# Editing an antibody Fv against a Bacillota RNA-binding protein

The starting design is an antibody Fv of 235 residues, directed at an RNA-binding protein from Bacillota. It has no well-defined position on this target, so none of its side chains can be assigned a partner at the outset. All structures and binding changes described here are computational predictions, not experimental observations.

The target, possibly one domain of a larger protein: MLTSKQRSYLRKLAMDIPDIIFVGKEGVTEQVIVQTRDAIIARELIKGKVQNNSMEEVGDVARELAAATKAEIVCTIGNKFILYKKNLLKTKIEVPTKNAKPIKRVKKKSLSPSRKFTNS

The starting design: VH: QVQLVQSGAEVKKPGASVKVSCKASGYTFTDYVINWVRQATGQGLEWMGWMYPENGKTGYAQKFQGRVTMTRNTSISTAYMELSSLRSEDTAVYYCARSQPVGGDGDHPGLAVWGQGTTVTVSS VL: QSVLTQPPSVSAAPGQKVTISCSGSSSKLRYDLVYWYQQLPGTAPKLLIYSSFKRASGIPDRFSGSKSGTSATLGITGLQTGDEADYYCGTDVDDNFLPLVFGGGTKLTVL

Here is the predicted structure of the unmutated complex.
Amino acid sequence: MLTSKQRSYLRKLAMDIPDIIFVGKEGVTEQVIVQTRDAIIARELIKGKVQNNSMEEVGDVARELAAATKAEIVCTIGNKFILYKKNLLKTKIEVPTKNAKPIKRVKKKSLSPSRKFTNS
Amino acid sequence: QVQLVQSGAEVKKPGASVKVSCKASGYTFTDYVINWVRQATGQGLEWMGWMYPENGKTGYAQKFQGRVTMTRNTSISTAYMELSSLRSEDTAVYYCARSQPVGGDGDHPGLAVWGQGTTVTVSS
Amino acid sequence: QSVLTQPPSVSAAPGQKVTISCSGSSSKLRYDLVYWYQQLPGTAPKLLIYSSFKRASGIPDRFSGSKSGTSATLGITGLQTGDEADYYCGTDVDDNFLPLVFGGGTKLTVL
């Protein structure tokens, strides 16, 4: 569970990241849930947007997606929502503790769409 | 080809320990998580835990906490599962299985590559 | 007992269609991804379906997966005698898709 200090830290980092999850008029579909889970595992901190053509409330979208991904809601800002989930195997974001150093910006990663998933 | 090859069958007495090995080949061993799953005769699959060879981190099913240890030797691409204080109900086939690494930009396919299984029999 | 409930057995004739259900308690299955595994007699399990509806590499399109609410379904059309096996559903129980919970399994008999 995130503290207020940790939420503030993550909100600051999220200002510099792009929106990558988009929720349209169909709302929170299974496809949006899968996309959100994949994104949050890859990046830990993600930002999404409820598009202008949607009747969905951003708070409701954030709550539903956070429940589906077992993430924490960092905040909502206008029609945008910010979610965080620590990756226990490959932690990318060092969230401050009691003795944490001043906040540092997280480097952006530009990843190509989907990679092939194959089994042998 | 990608494969996981496990050590041979074991017969143990109650109270003993068993250590099963799982040798990986055909891929970069440290890039993928190794899971251990067991199956008693005529029963279903039971997940035991995961181990990430890159850093040795583990997560164990609560049922096995305190009795199981999952380790690896990266120089020989081999994972190990040791189960202690054996009981007759631990008689099962033990599988290692590889899942895709987390943190990529793709799907998470679950347990895509399996070892052949190791039969462990616990009897007096 | 498994958190995921499957029928213990199903049967159908060659060429027919069968479905195998996987039900979860509460709202857990509603959001979790579902995986399907085939275990032929005397062999290790084999991944069929991942992320609820995606076929694993090399799996023919007569195998399909779907999920609705707290229930997931494996569909098999054009049944062949070689499809006679045990089928398991699974979901993750922890963050990052690592821990898996398996259903109790369904024995498919092709008559």

Binder residues carry the prefix H: for the heavy chain or L: for the light chain, and target residues have no prefix. Numbering is sequential along each chain and follows no antibody scheme.

## Round 1: L:S57Y/L:N96D

The pair L:S57Y/L:N96D is predicted to diminish binding relative to the starting design. It replaces a small serine in CDR-L2 with an aromatic residue and turns a neutral amide in CDR-L3 into a carboxylate. Neither design docks reliably, so the loss cannot be traced to a contact or to either edit.

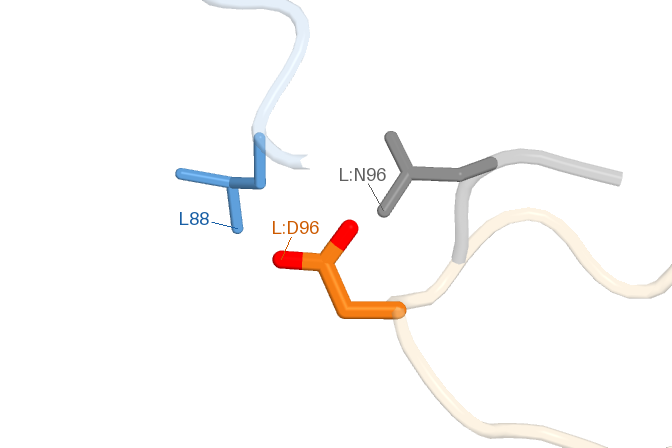
L:N96D near target L88, with the old binder laid onto the new pose; in close-ups the old side chain is gray, the new one orange and target residues blue. Throughout, dashed lines are the polar contacts of just the one model drawn; the text goes by what most predictions agree on, which may be fewer bonds.

## Round 2: L:Y31I/L:L98W

With L:Y31I/L:L98W, predicted binding is reduced. CDR-L1 gives up a ring and a hydrogen-bonding hydroxyl, while CDR-L3 takes on a bulky indole. Either could be costly, but the placement remains uncertain, and both edits are dropped.

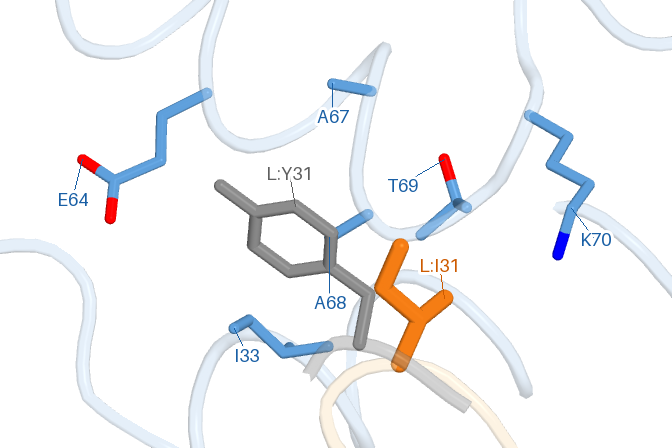
L:Y31I with target I33, E64, A67, A68, T69 and K70.

## Round 3: H:D105L/H:P109L

H:D105L/H:P109L leaves predicted binding essentially unchanged. The leucines remove a charge and a backbone constraint from CDR-H3. This more hydrophobic loop still does not settle the Fv on the target, and the starting design stays.

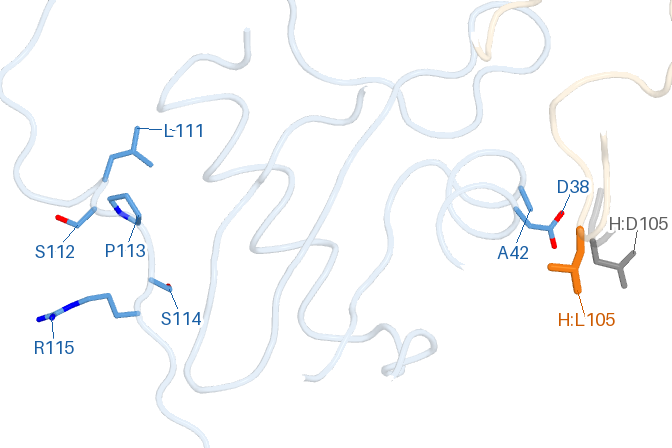
H:D105L with target D38, A42 and the stretch from L111 to R115.

## Round 4: H:Y52W

The single edit H:Y52W is predicted to destabilize the complex. Tryptophan keeps this CDR-H2 position aromatic, but enlarges the ring system and lacks the phenolic hydroxyl. No dependable contacts explain the result, though it suggests that aromatic character alone is insufficient. Tyrosine is retained.

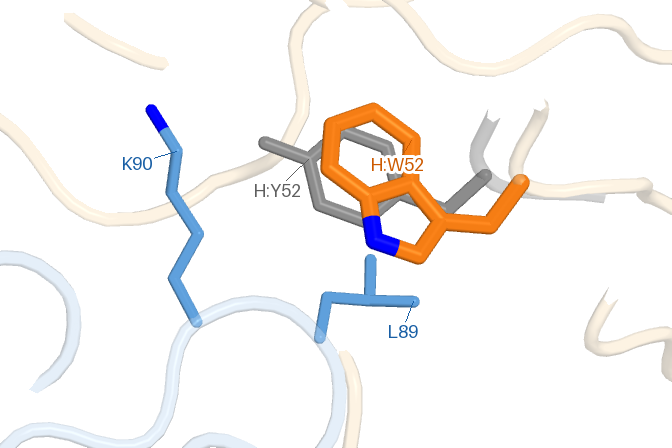
H:Y52W beside target L89 and K90.

## Round 5: H:G103E/L:S52H

H:G103E/L:S52H is inferior to the starting design by the computed score. Glutamate adds charge and restricts the backbone at a flexible point in CDR-H3, and histidine adds bulk in CDR-L2. Their effects cannot be separated, and the binding geometry is still unresolved.

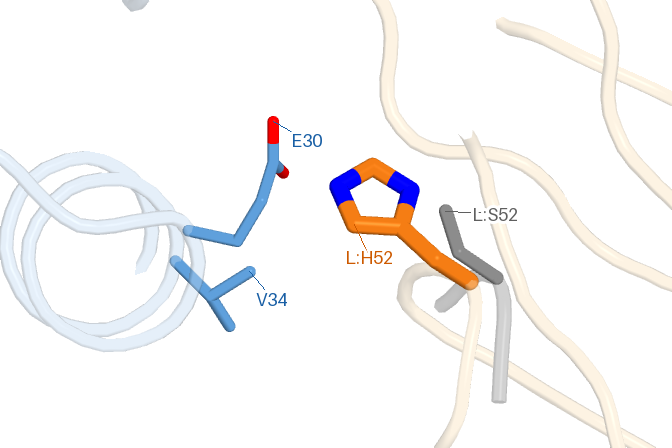
L:S52H with target E30 and V34.

## Round 6: H:Y52L

H:Y52L is predicted to diminish binding. Leucine keeps a hydrophobic side chain in CDR-H2 but offers no flat ring or hydroxyl. There is no trustworthy pose to inspect, yet with both a larger and a smaller replacement faring worse, tyrosine's particular shape or polarity seems to matter.

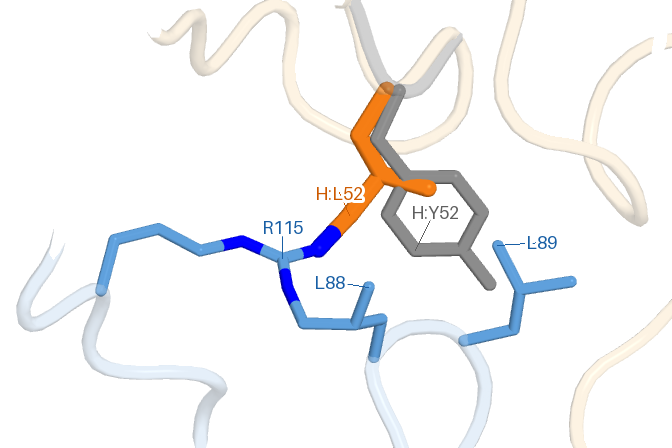
H:Y52L with target L88, L89 and R115, the old binder superimposed on the new pose.

## Round 7: H:W50V

Predicted binding is reduced by H:W50V, and the tryptophan stays. Exchanging an indole for a short branched side chain removes much nonpolar surface from this part of CDR-H2. Lost packing is a reasonable inference, although neither design sits definitely enough to show it.

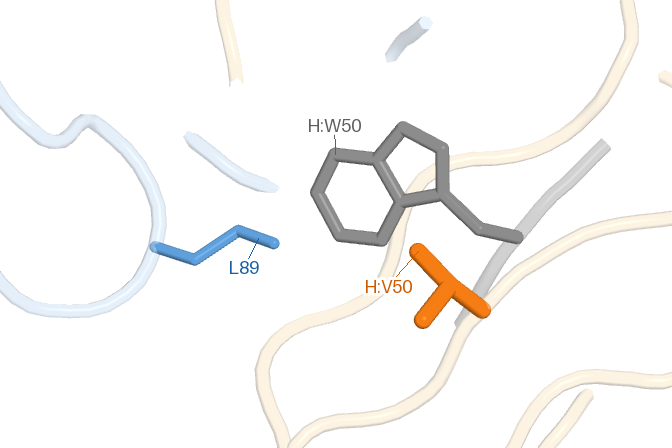
H:W50V near target L89.

## Round 8: H:V33W/L:N96S

Together, H:V33W/L:N96S are predicted to destabilize the complex. One greatly enlarges a CDR-H1 side chain and the other shortens a polar one in CDR-L3, with no reliable contacts before or after. Both discarded replacements of L:N96 come with a second edit, so neither proves that asparagine is needed.

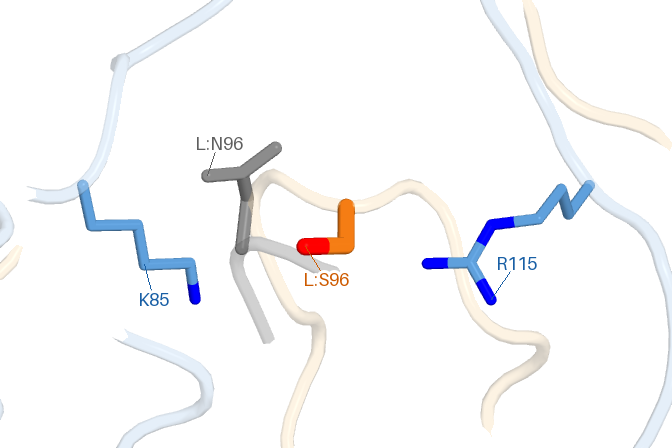
L:N96S with target K85 and R115, the old binder overlaid on the new pose.

## Round 9: L:F97G

The L:F97G variant has reduced predicted binding. Glycine deletes an aromatic side chain from CDR-L3 and loosens its backbone. Either lost surface or added flexibility could be responsible, and the uncertain pose cannot distinguish them.

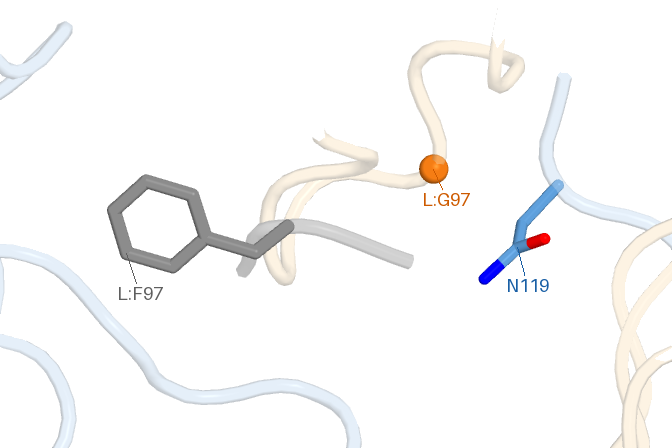
L:F97G and target N119, with the old binder placed on the new pose.

## Round 10: L:F97E

L:F97E is predicted to diminish binding, so the starting design remains the best design so far. Contacts are again undefined. Glutamate lacks glycine's unusual flexibility, however, which points to what the two edits share: removal of the hydrophobic phenyl ring.

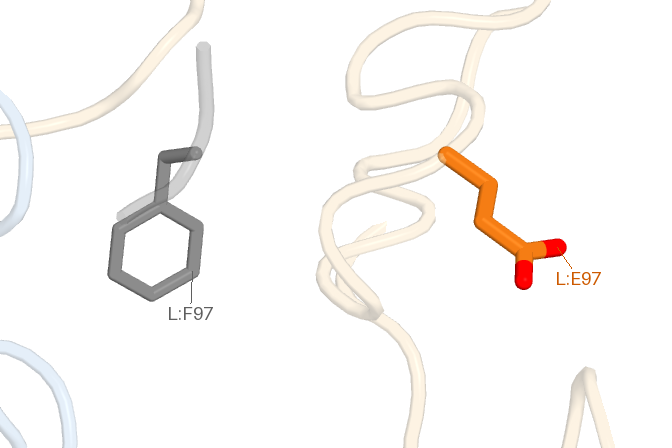
L:F97E, with the old binder laid onto the new pose and no target residue close enough to draw.

## Round 11: H:D107Y

H:D107Y is predicted to boost binding, and the variant becomes the best design so far. The Fv now takes up a definite position, with the new CDR-H3 tyrosine resting against target L89. An aromatic ring can bury a leucine's nonpolar surface, whereas aspartate is costly to remove from water. This plausibly explains the gain, which belongs to this edit alone.

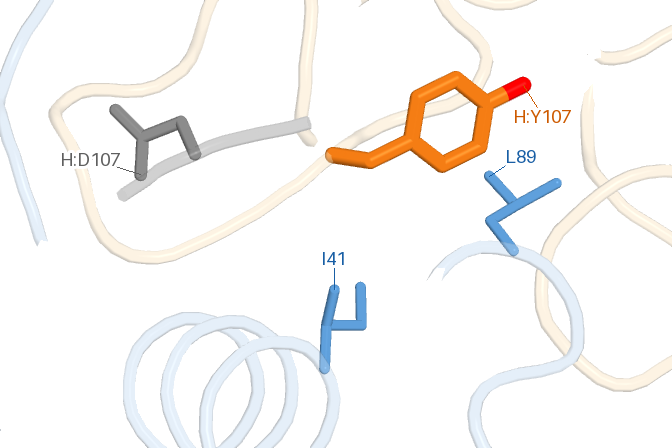
H:D107Y with target I41 and L89, the old binder superimposed on the new pose.

## Round 12: H:Y107V

After H:Y107V, predicted binding is about the same as with tyrosine. The pose shifts, but valine also lies against target L89. The position therefore appears to need nonpolar surface more than a ring or hydroxyl. With no clear advantage for valine, H:Y107 is carried forward.

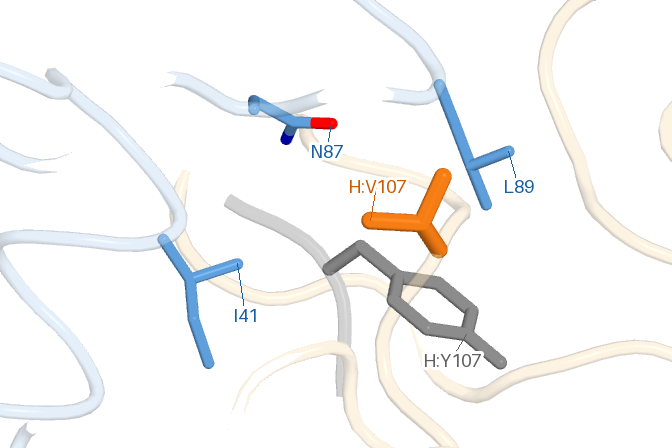
H:Y107V with target I41, N87 and L89, the old binder overlaid on the new pose.

## Round 13: H:P101T

H:P101T leaves predicted binding roughly unchanged and is not adopted. The CDR-H3 proline only grazes target S120, and threonine finds no consistent partner as the Fv shifts. Such a marginal contact appears dispensable.

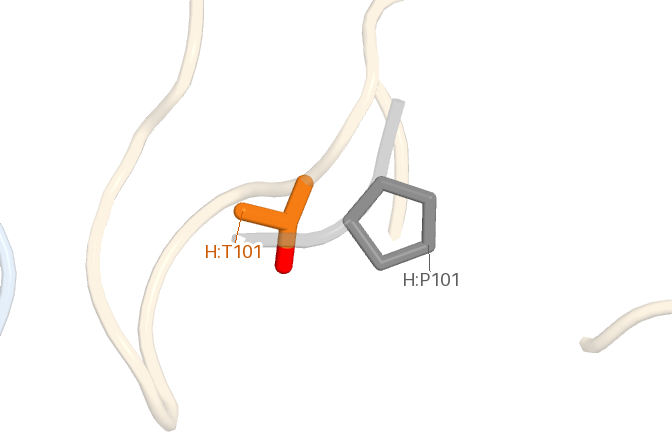
H:P101T, with the old binder placed on the new pose and no target residue within drawing range.

## Round 14: H:D31Y/L:R30Y

H:D31Y/L:R30Y is predicted to destabilize the complex. In the best design so far, H:D31 in CDR-H1 just brushes target K90, while L:R30 in CDR-L1 forms a salt bridge with target E64. With the tyrosines, the defined pose is lost. Tyrosine cannot replace arginine's positive charge, making the broken bridge a likely cause, although neither edit is tested alone.

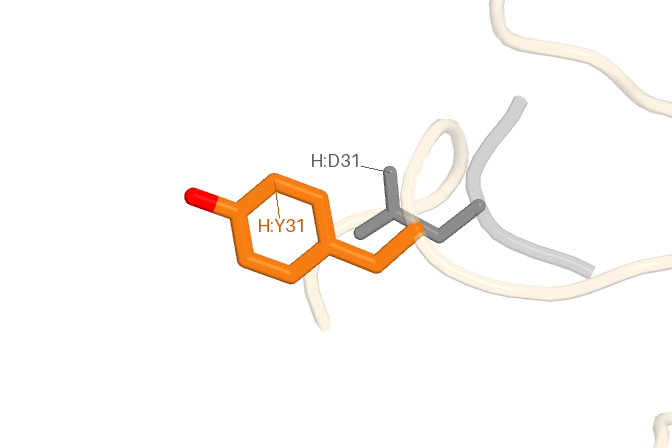
H:D31Y, with no target residue near enough to be shown.

## Round 15: H:P101S/L:S52R

With H:P101S/L:S52R, predicted binding is greatly reduced. Beforehand, H:P101 makes glancing contact with target S120 and L:S52 hydrogen-bonds to target E30; afterwards, the Fv has no reliable placement. The tolerance of threonine at H:101 casts suspicion on the arginine without proving the case. Although its charge complements glutamate, it may be too large for serine's place, a reading that also fits the histidine of round 5.

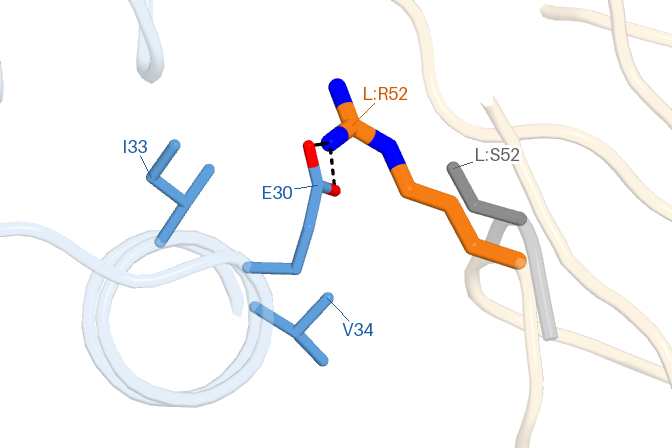
L:S52R with target E30, I33 and V34.

## Round 16: L:F97S

By the computed score, L:F97S is inferior to the best design so far. The phenylalanine nestles against target I41 and K85, whose hydrocarbon portions suit a broad nonpolar ring. Small, polar serine cannot cover that surface, and the pose becomes uncertain. Loss of the ring would account for the glycine, glutamate and serine results alike.

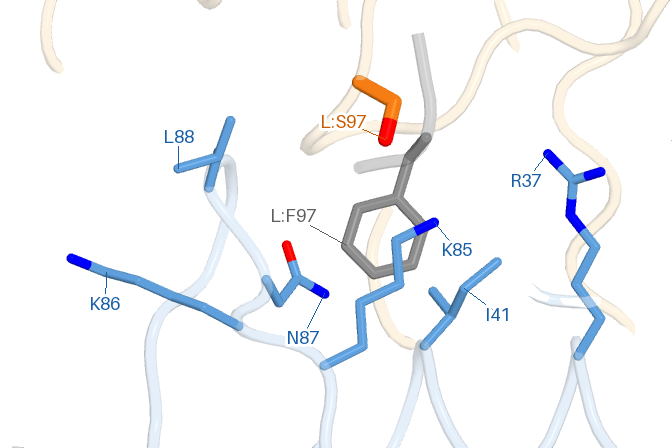
L:F97S with target R37, I41 and K85 through L88, the variant laid onto the earlier design's pose.

## Round 17: H:A112G/L:P99D

H:A112G/L:P99D is predicted to boost binding greatly, and both edits are kept. Neither position, in CDR-H3 and CDR-L3 respectively, holds a persistent target contact before or after, so direct interactions do not explain the gain.

The pose does shift. H:Y107 moves from target L89 to target I41, while H:K57 and H:V102 close against target L89. Introducing glycine and removing proline both widen the range of backbone conformations, which may let the loops fit these hydrophobic residues better. The contribution of each edit is unknown.

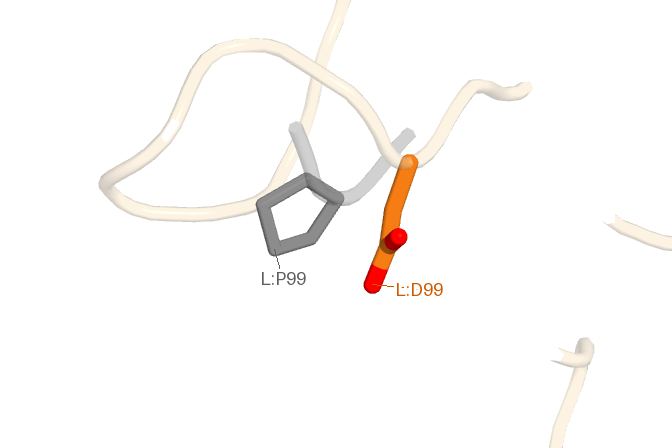
L:P99D, with no target residue close enough to draw.

## The final design

The best design overall carries H:D107Y/H:A112G/L:P99D. Its predicted binding is greatly improved over the start, and its interface is modelled with confidence.

Its sequence: VH: QVQLVQSGAEVKKPGASVKVSCKASGYTFTDYVINWVRQATGQGLEWMGWMYPENGKTGYAQKFQGRVTMTRNTSISTAYMELSSLRSEDTAVYYCARSQPVGGDGYHPGLGVWGQGTTVTVSS VL: QSVLTQPPSVSAAPGQKVTISCSGSSSKLRYDLVYWYQQLPGTAPKLLIYSSFKRASGIPDRFSGSKSGTSATLGITGLQTGDEADYYCGTDVDDNFLDLVFGGGTKLTVL

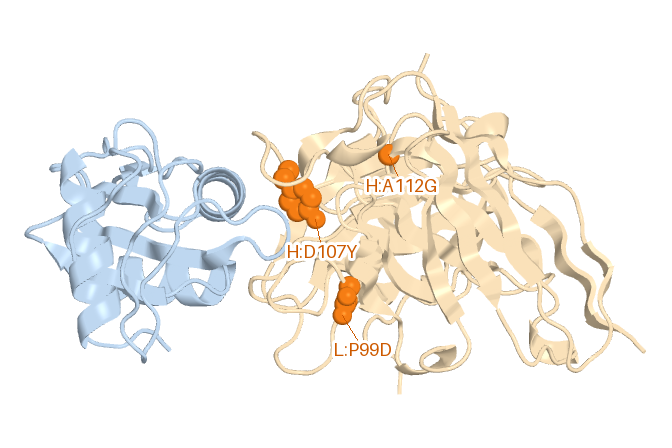
The whole final complex, with the target pale blue, the binder pale orange and side chains that differ from the start as orange spheres.

## What this target wants from a binder

The predictions favor nonpolar cover for target L89 and I41. Target L89, in a loop, is surrounded by H:W50, H:Y52, H:K57, H:V102 and L:L98, while L:N96 lies against neighboring L88. In hindsight, this may explain the preference for tryptophan at H:50 and tyrosine at H:52. Target I41, on a helix, meets H:Y107 and L:F97, and the phenylalanine also reaches target R37, T69, K70 and K85. Phenylalanine is preferred to every replacement tried at L:97. H:107 favors nonpolar surface over aspartate, though valine is tested there only before the last pair of edits.

The light chain also covers the target's helical surface. L:L33, L:S51 and L:F53 gather at target V34, and L:Y31 rests on target I33, E64, A67 and A68 while hydrogen-bonding to E64, a dual role suited to tyrosine. Complementary charges complete the interface, with salt bridges from L:K54 to target D38, framework L:K67 to target E30, L:D92 to target R37 and L:D95 to target K70. L:D95 also makes a backbone hydrogen bond with target K85.

The predictions argue against shrinking or reshaping the aromatics at H:50, H:52 and L:97. More tentatively, since the evidence comes from paired edits, they disfavor bulk at L:52, loss of the tyrosine at L:31 and loss of the positive charge at L:30. They favor keeping the aromatic contacts and matched charges, supported by glycine at H:112 together with aspartate at L:99, a pair that appears to help by changing how other residues meet the target.